User: An arginine projects from a helix at this site on the target, a bacterial peptidoglycan-associated protein. The binder is an antibody Fv.

Target sequence: MTTTSEKDRLAREQALIDESARQEKFRREEEGRLAGVSERTGADTRISQRAFMSEDVYFSYDSAALSSNAQDALRRKAEWMQNHPNVSVIIEGHCDERGTNAYNMALGDRRAESAKAFLVNLGIPRSRMTTISYGEESPAVPSHNESAWARNRRAHFVTE

Starting design: VH: QVQLQQSGGGLVQPGGSMKIFCAASGFTFSDAGMDWVRQSPEKGLEWVAEIEIKGVKYETYYAESVKGRFTITRDDSKSRMSLQMNSLRAEDTGIYYCSGGESVIEYWGQGTTVTVSS VL: DIQLTQTPLSLPVSLGDQASISCRSSQSLNPRVAIGRFHWYLQKPGQSPKLLIYKASFRASGVPDRFSGSGSGTDFTLKISSVEAEDLGVYFCSQYNKHTTFGGGTKLEIK

Co-folded model of the target and the binder:
Amino acid sequence: MTTTSEKDRLAREQALIDESARQEKFRREEEGRLAGVSERTGADTRISQRAFMSEDVYFSYDSAALSSNAQDALRRKAEWMQNHPNVSVIIEGHCDERGTNAYNMALGDRRAESAKAFLVNLGIPRSRMTTISYGEESPAVPSHNESAWARNRRAHFVTE
Amino acid sequence: QVQLQQSGGGLVQPGGSMKIFCAASGFTFSDAGMDWVRQSPEKGLEWVAEIEIKGVKYETYYAESVKGRFTITRDDSKSRMSLQMNSLRAEDTGIYYCSGGESVIEYWGQGTTVTVSS
Amino acid sequence: DIQLTQTPLSLPVSLGDQASISCRSSQSLNPRVAIGRFHWYLQKPGQSPKLLIYKASFRASGVPDRFSGSGSGTDFTLKISSVEAEDLGVYFCSQYNKHTTFGGGTKLEIK
Repeated sequence: MTTTSEKDRLAREQALIDESARQEKFRREEEGRLAGVSERTGADTRISQRAFMSEDVYFSYDSAALSSNAQDALRRKAEWMQNHPNVSVIIEGHCDERGTNAYNMALGDRRAESAKAFLVNLGIPRSRMTTISYGEESPAVPSHNESAWARNRRAHFVTE
Repeated sequence: QVQLQQSGGGLVQPGGSMKIFCAASGFTFSDAGMDWVRQSPEKGLEWVAEIEIKGVKYETYYAESVKGRFTITRDDSKSRMSLQMNSLRAEDTGIYYCSGGESVIEYWGQGTTVTVSS
Repeated sequence: DIQLTQTPLSLPVSLGDQASISCRSSQSLNPRVAIGRFHWYLQKPGQSPKLLIYKASFRASGVPDRFSGSGSGTDFTLKISSVEAEDLGVYFCSQYNKHTTFGGGTKLEIK
């Protein structure tokens, strides 16, 4: 018989599994797109650049704190940027639709700034990173449910 | 309460040297890039120097007008920053602000007056 | 270096008026970079500058909502919807490109 504490733990685990599956599907689709671009250009650097841009950094509801998964993604971002010293990036903060536009503009900014601060501490100069916020206005998935909202709570990286 | 408390300054002759200081409290100093900004009636607010955090090896940058004459340093263990000013000129006269932040210049000290005059 | 040109240099107003201050950058950065690196400061009489608006449109902590910022590219605007006596001082724009540059300032004066 499952206790209330055990039910809560299993529910949290299922939510993490569901989010991980959605992220993996997105990564597979982006990998296919990047493979197509590489064949046209033949440049290993360009394949790597599109893979870099395709990996978003995700956040929990109403939070700009960096989970261990978010930190791992940012360590991969830092490594790529250290190997490509002439590339600068724009870090775009995003939120799901819940809350006011003004609130979510501020939250998106805090998310982008959290990502930037982590990268600066890993050795990436501030001059190579510009943060902006889109708040809730540019969803990755426009649906109105938790699976979409989880994918919208993100910091997205674009090369300049 | 964030505070940048400045000290030093005063009158110095052209060609002389001076060191000014900034002590920080109320925020994580080691996470903030730090700057000196000066103000004069002739030029308004003028950026002078920047020192970055340990993660980027404390890189320093200087305005062209002060390169080779000024040296910015920081001591994260004491939450302090300083500016060594050598070969001072009349045009270096102004109020010097300690400033900084994690992303934007957000924190400002009270200002330290430096007067370069014979 | 970037040059930032503010207009007007002096802005006399009556209490309750709307005020508008402009800042133009000499260089065209990537539009998103330009916004993300553009800020406004207020220096009240006898005080140090204080951050007012960052990244073109975000109000710093404690800044009343009568202050708003906008702009893109090379042109940025600060607006005060209803000027109060405490708003008096000198407004500076700034933009970061390799290092921080400040505008020449706009003095807001109450008639």

How do they meet?

Reply: Both the structures and the binding verdicts here come from computation, not measurement. Numbering runs sequentially along each chain; H: marks the heavy chain, L: the light, and target residues have no prefix. That arginine, Arg126, forms salt bridges with H:Glu50 and H:Glu52. CDR-H2 also reaches Val120 and Gly123, CDR-L1 lies across the target's strands, and L:Lys55 pairs with Asp109 and Glu113. Each candidate is compared with the working design, the best so far.

User: Would H:isoleucine 53 to tryptophan with L:arginine 37 to threonine loosen the grip?

Reply: Yes, the predicted grip loosens greatly. H:Ile53 rests against Val120, and L:Arg37 hydrogen-bonds to Thr130 and the Ser127 backbone. The candidate has no reliable placement, so its contacts are unknown. Crowding by tryptophan or the shorter reach of threonine could be responsible.

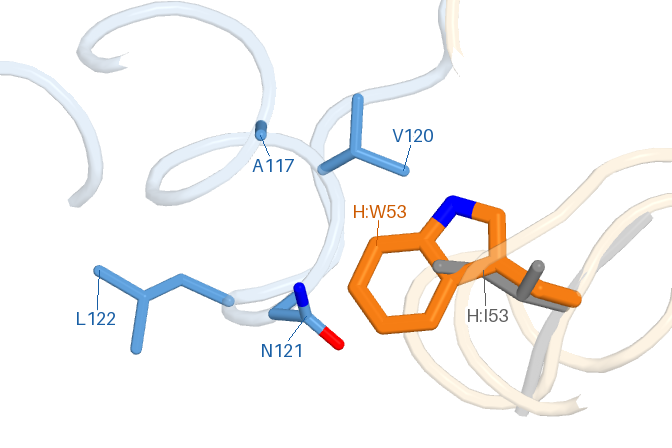
H:isoleucine 53 to tryptophan near Val120 and Asn121, overlaid on the earlier pose, with the old side chain gray, the new orange and target residues blue. These views use one predicted model apiece and draw its polar contacts as dashes; some don't hold up in repeat predictions, and the text doesn't count them.

User: What is the expected outcome of L:phenylalanine 38 to leucine?

Reply: Probably unchanged binding. Neither side chain makes lasting contact with the target from this CDR-L1 position, and the starting design stays.

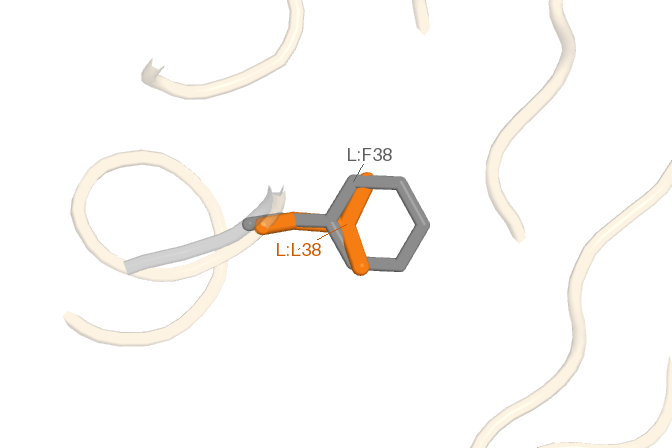
L:phenylalanine 38 to leucine, with no target residue close enough to draw.

User: Should H:glycine 55 to alanine with L:leucine 29 to arginine bind worse?

Reply: No, it is predicted to bind better, and becomes the working design. Position H:55 trades a backbone hydrogen bond with Gly123 for contact with Asn121. Where L:Leu29 had no stable partner, arginine forms a salt bridge with Glu160. H:Glu52 loses some close contact with Arg126. Either substitution could supply the gain.

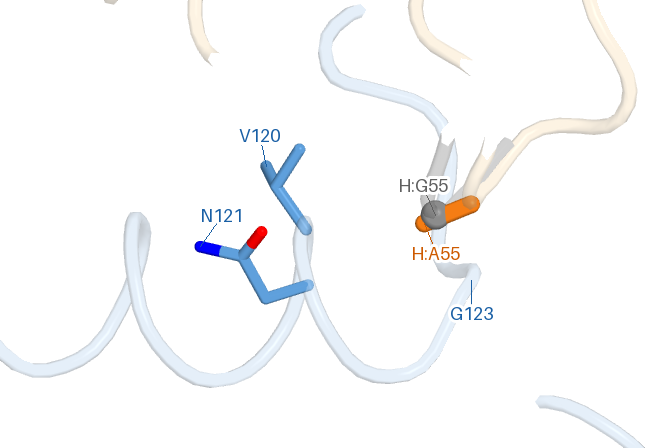
H:glycine 55 to alanine beside Val120, Asn121 and Gly123.

User: Would H:valine 56 to leucine help or hurt?

Reply: It helps in the prediction, and is carried forward. Valine touches Gly123 and Pro125; leucine keeps those and adds Val120 and Ile124, while H:Glu52 settles against Arg126 again. The longer side chain apparently covers this nonpolar patch more fully.

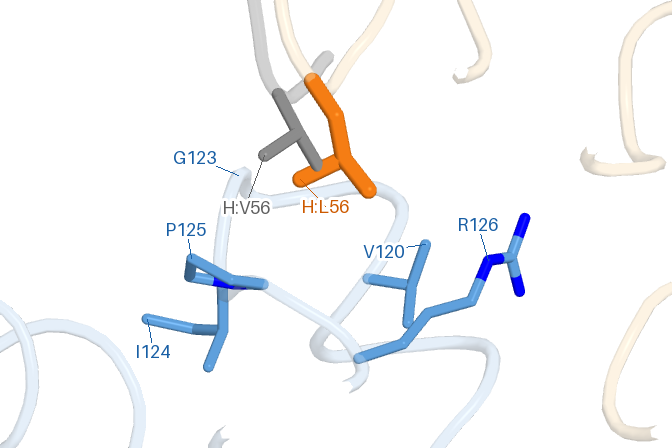
H:valine 56 to leucine among Val120, Gly123, Ile124 and Pro125.

User: Is it bad news to combine H:glutamate 102 to leucine, H:serine 103 to asparagine and L:tyrosine 96 to phenylalanine?

Reply: Neither good nor bad, as modelled, so none is kept. In CDR-H3, H:102 bonds to Arg126 through its backbone, which leucine also offers, and asparagine preserves serine's hydrogen bond to Glu113. Phenylalanine lies against Ser127 as tyrosine does.

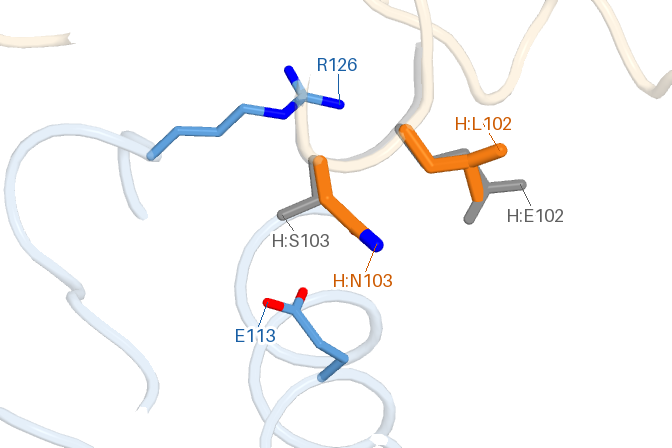
H:serine 103 to asparagine and H:glutamate 102 to leucine, with Glu113 and Arg126.

User: Would H:leucine 56 to valine with L:histidine 99 to leucine lose grip?

Reply: Yes, the computed grip loosens, and the working design stands. Valine gives up Val120 and Ile124, and H:Glu52 fits less closely against Arg126. Position L:99 has no regular contact either way. Since this reverses the earlier gain, H:56 is the likely cause.

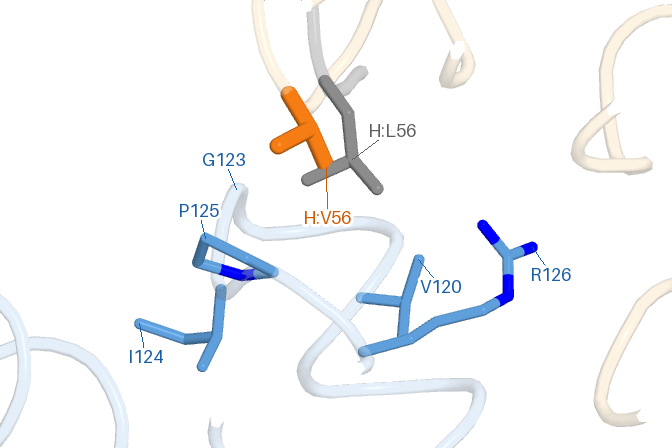
H:leucine 56 to valine beside Val120, Gly123, Ile124 and Pro125.

User: What should we expect from L:glycine 36 to arginine?

Reply: Greatly diminished binding is predicted. Glycine just grazes the strand at Thr130, Thr131 and Ile132; with arginine, no dependable arrangement of the complex emerges. There is probably too little room for a long, charged side chain.

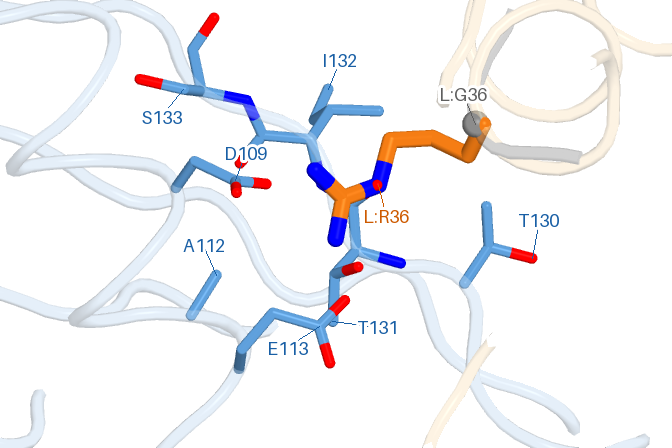
L:glycine 36 to arginine overlaid on the earlier pose, near Thr130, Thr131 and Ile132.

User: Should H:glutamate 52 to tyrosine bind worse than the working design?

Reply: Yes, far worse by prediction. Glutamate lies against Arg126 and forms a salt bridge with it, whereas tyrosine only brushes Ser127. A bulky, neutral ring seems a poor replacement for that charge pairing.

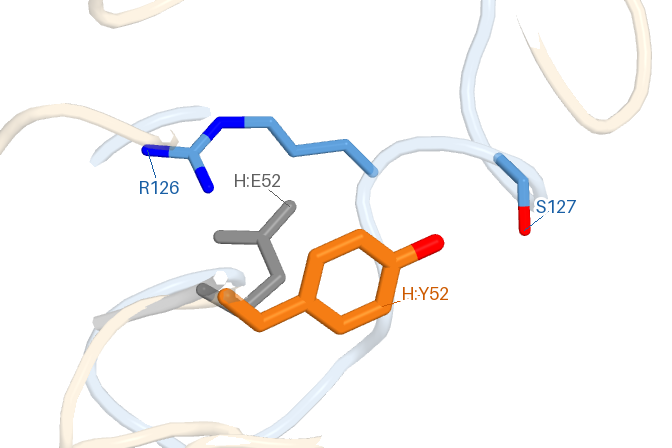
H:glutamate 52 to tyrosine, with Arg126 and Ser127.

User: Does L:arginine 32 to histidine help or hurt?

Reply: Neither, in the model, so arginine stays. Histidine loses the Glu92 salt bridge and the Ile90 contact, but still meets Ile132 and hydrogen-bonds to Tyr134. This salt bridge appears replaceable.

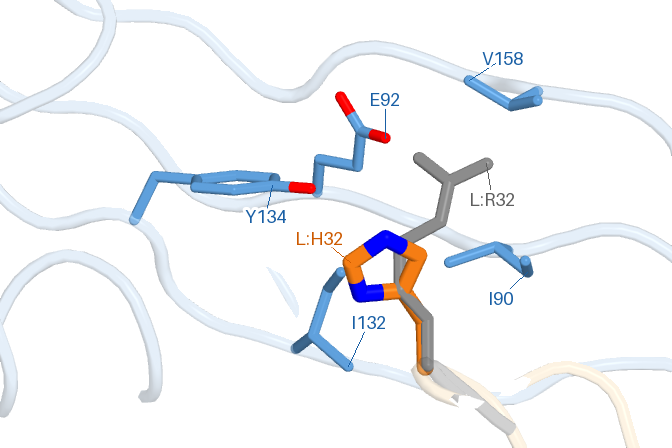
L:arginine 32 to histidine near Ile90, Glu92, Ile132 and Tyr134.

User: Is H:serine 103 to asparagine with L:glycine 36 to alanine bad news?

Reply: No, predicted binding is about the same, and neither is adopted. Asparagine keeps the Glu113 hydrogen bond and adds one to Lys116. Alanine skims the strand as glycine does. L:Lys55 gains a bond to the Thr131 backbone, while L:Arg32 leaves Ile90. Extra hydrogen bonds need not bring a net gain.

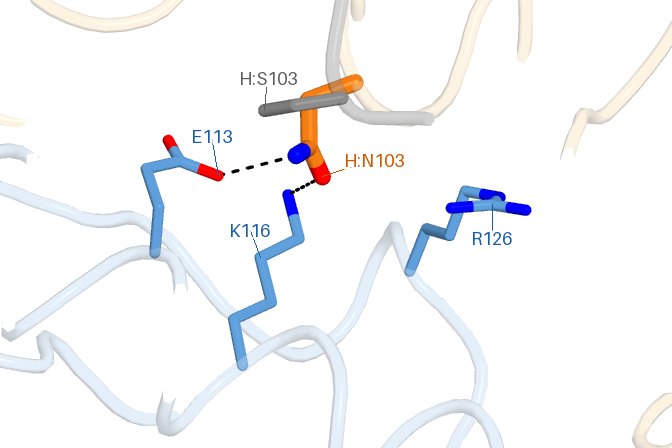
H:serine 103 to asparagine, with Glu113, Lys116 and Arg126.

User: Would H:glycine 33 to tyrosine, L:isoleucine 35 to arginine and L:glycine 36 to alanine together loosen the grip?

Reply: No, the predicted grip tightens, and all three enter the working design. In CDR-H1, tyrosine leans against Arg126, which glycine hardly reaches. Position L:35 has no consistent contact before or after, and L:36 still skims the strand. L:Lys55 and L:Tyr96 gain hydrogen bonds to the backbones of Thr131 and Ser127 respectively; H:Asp31 loses its backbone bond to Arg126, and L:Arg32 its Ile90 contact. Aromatic rings suit arginine's flat, charged end, a plausible explanation, but the tyrosine is not tested alone.

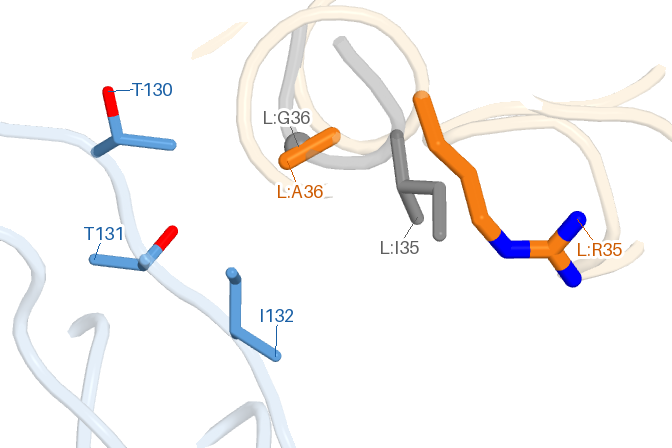
L:glycine 36 to alanine and L:isoleucine 35 to arginine, with Thr130, Thr131 and Ile132.

User: What is the expected outcome of H:isoleucine 53 to asparagine?

Reply: Probably unchanged binding, so isoleucine remains. Its contact with Val120 gives way to a faint touch on Val120 and Arg126. H:Asp31 recovers its bond to Arg126 as L:Tyr96 loses its bond to Ser127. A nonpolar side chain seems optional here.

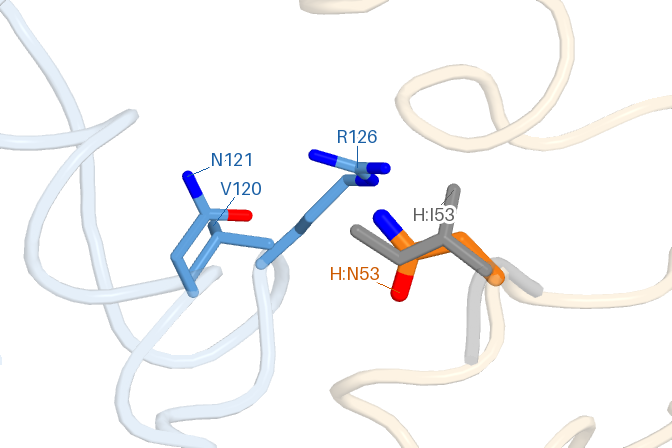
H:isoleucine 53 to asparagine near Val120, Asn121 and Arg126.

User: Should H:leucine 56 to glycine with L:valine 33 to proline bind worse?

Reply: Yes, much worse in the prediction. Leucine covers the patch around Ile124, and L:Val33 rests on Ile90 and Thr130. The candidate cannot be placed with any certainty. Glycine removes a useful side chain and proline may distort CDR-L1, but their effects cannot be separated.

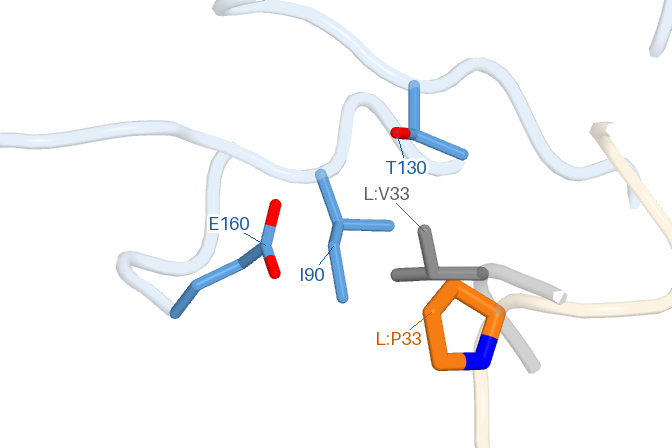
L:valine 33 to proline overlaid on the earlier pose, near Ile90, Thr130 and Glu160.

User: Would L:asparagine 30 to serine help or hurt?

Reply: Neither, as computed, and it is not kept. Asparagine only grazes Ile90 and serine has no persistent contact, so little seems at stake.

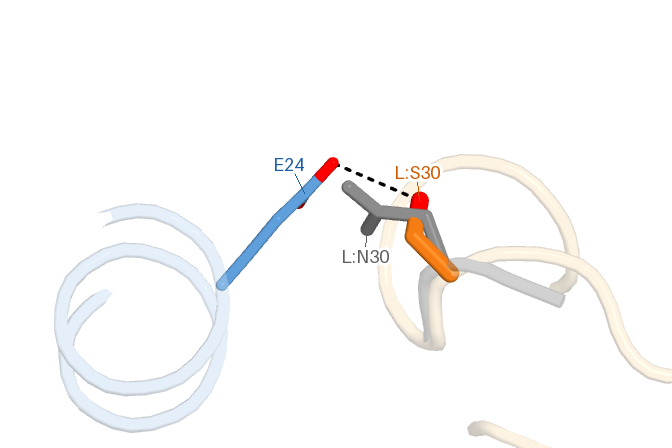
L:asparagine 30 to serine, with the target's Glu24.

User: Is H:leucine 56 to glutamate with L:arginine 37 to serine bad news?

Reply: Yes, very bad news for predicted binding. Glutamate keeps Val120 and reaches Arg126, bonding to its backbone, but abandons Gly123, Ile124 and Pro125. Serine loses arginine's bonds to Ser127 and Thr130. H:Glu50 gains a salt bridge with Arg126 and H:Ala55 meets Val120, yet H:Glu52, H:Glu102 and L:Tyr96 lose contacts at Arg126 or Ser127. Both the charge beside a nonpolar patch and the shortened L:37 may contribute.

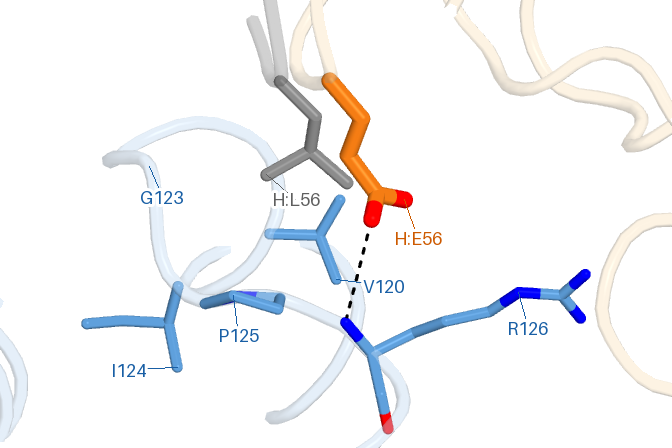
H:leucine 56 to glutamate among Val120, Gly123, Ile124, Pro125 and Arg126.

User: Would L:valine 33 to serine, L:arginine 37 to serine and L:phenylalanine 58 to methionine lose grip?

Reply: Yes, the modelled grip loosens. L:Ser33 trades Ile90 and Thr130 for a hydrogen bond to Glu160, and L:Ser37 again loses arginine's bonds. In CDR-L2, methionine keeps phenylalanine's contact with Asp109 but not Met105. L:Tyr96 also leaves Ser127, and H:Leu56 leaves Ile124. No single substitution can be blamed.

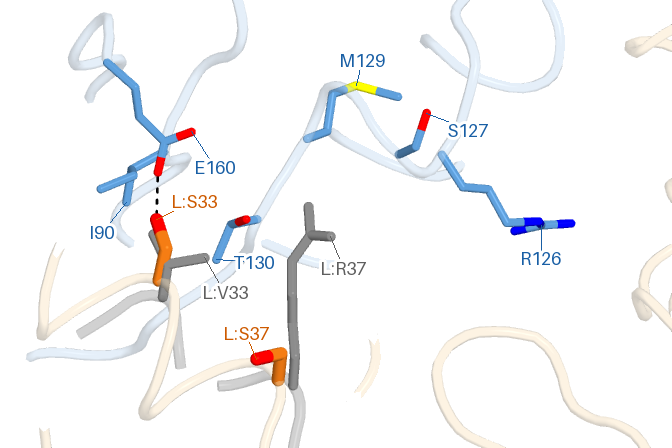
L:valine 33 to serine and L:arginine 37 to serine, with Ile90, Ser127, Thr130 and Glu160.

User: Which design is best overall?

Reply: The one carrying H:Tyr33, H:Ala55, H:Leu56, L:Arg29, L:Arg35 and L:Ala36. It is predicted to bind far better than the start, with a confidently modelled interface.

Final design: VH: QVQLQQSGGGLVQPGGSMKIFCAASGFTFSDAYMDWVRQSPEKGLEWVAEIEIKALKYETYYAESVKGRFTITRDDSKSRMSLQMNSLRAEDTGIYYCSGGESVIEYWGQGTTVTVSS VL: DIQLTQTPLSLPVSLGDQASISCRSSQSRNPRVARARFHWYLQKPGQSPKLLIYKASFRASGVPDRFSGSGSGTDFTLKISSVEAEDLGVYFCSQYNKHTTFGGGTKLEIK

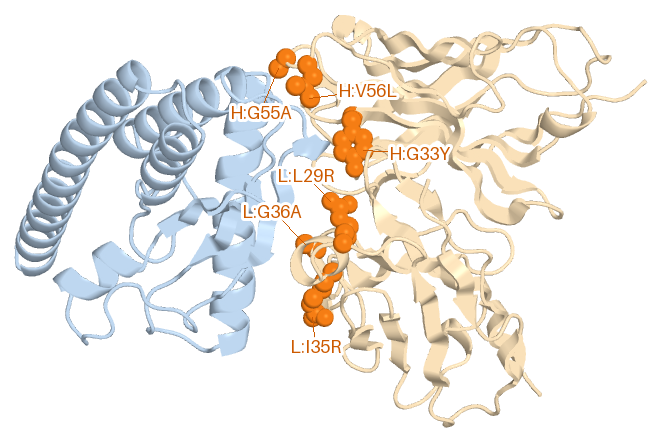
The final complex, target pale blue and binder pale orange, with side chains that differ from the start as orange spheres.

User: What does this target want from a binder?

Reply: The predictions favor an acidic partner for Arg126 at H:52, possibly helped by an aromatic ring at H:33, and leucine at H:56 across Val120, Gly123, Ile124 and Pro125. They favor a small residue at L:36 and probably a long hydrogen-bond donor at L:37 for Ser127 and Thr130, though that arginine is never replaced alone. The best design also keeps L:Val33 on Ile90 and Thr130, L:Phe58 on Met105 and Asp109, and the untested L:Lys55 between Asp109 and Glu113. Positions L:30, L:32, L:38, H:53 and H:103 tolerate modest changes. The predictions argue against tyrosine at H:52, arginine at L:36 and, less directly, shortening L:37 or putting a smaller or charged residue at H:56.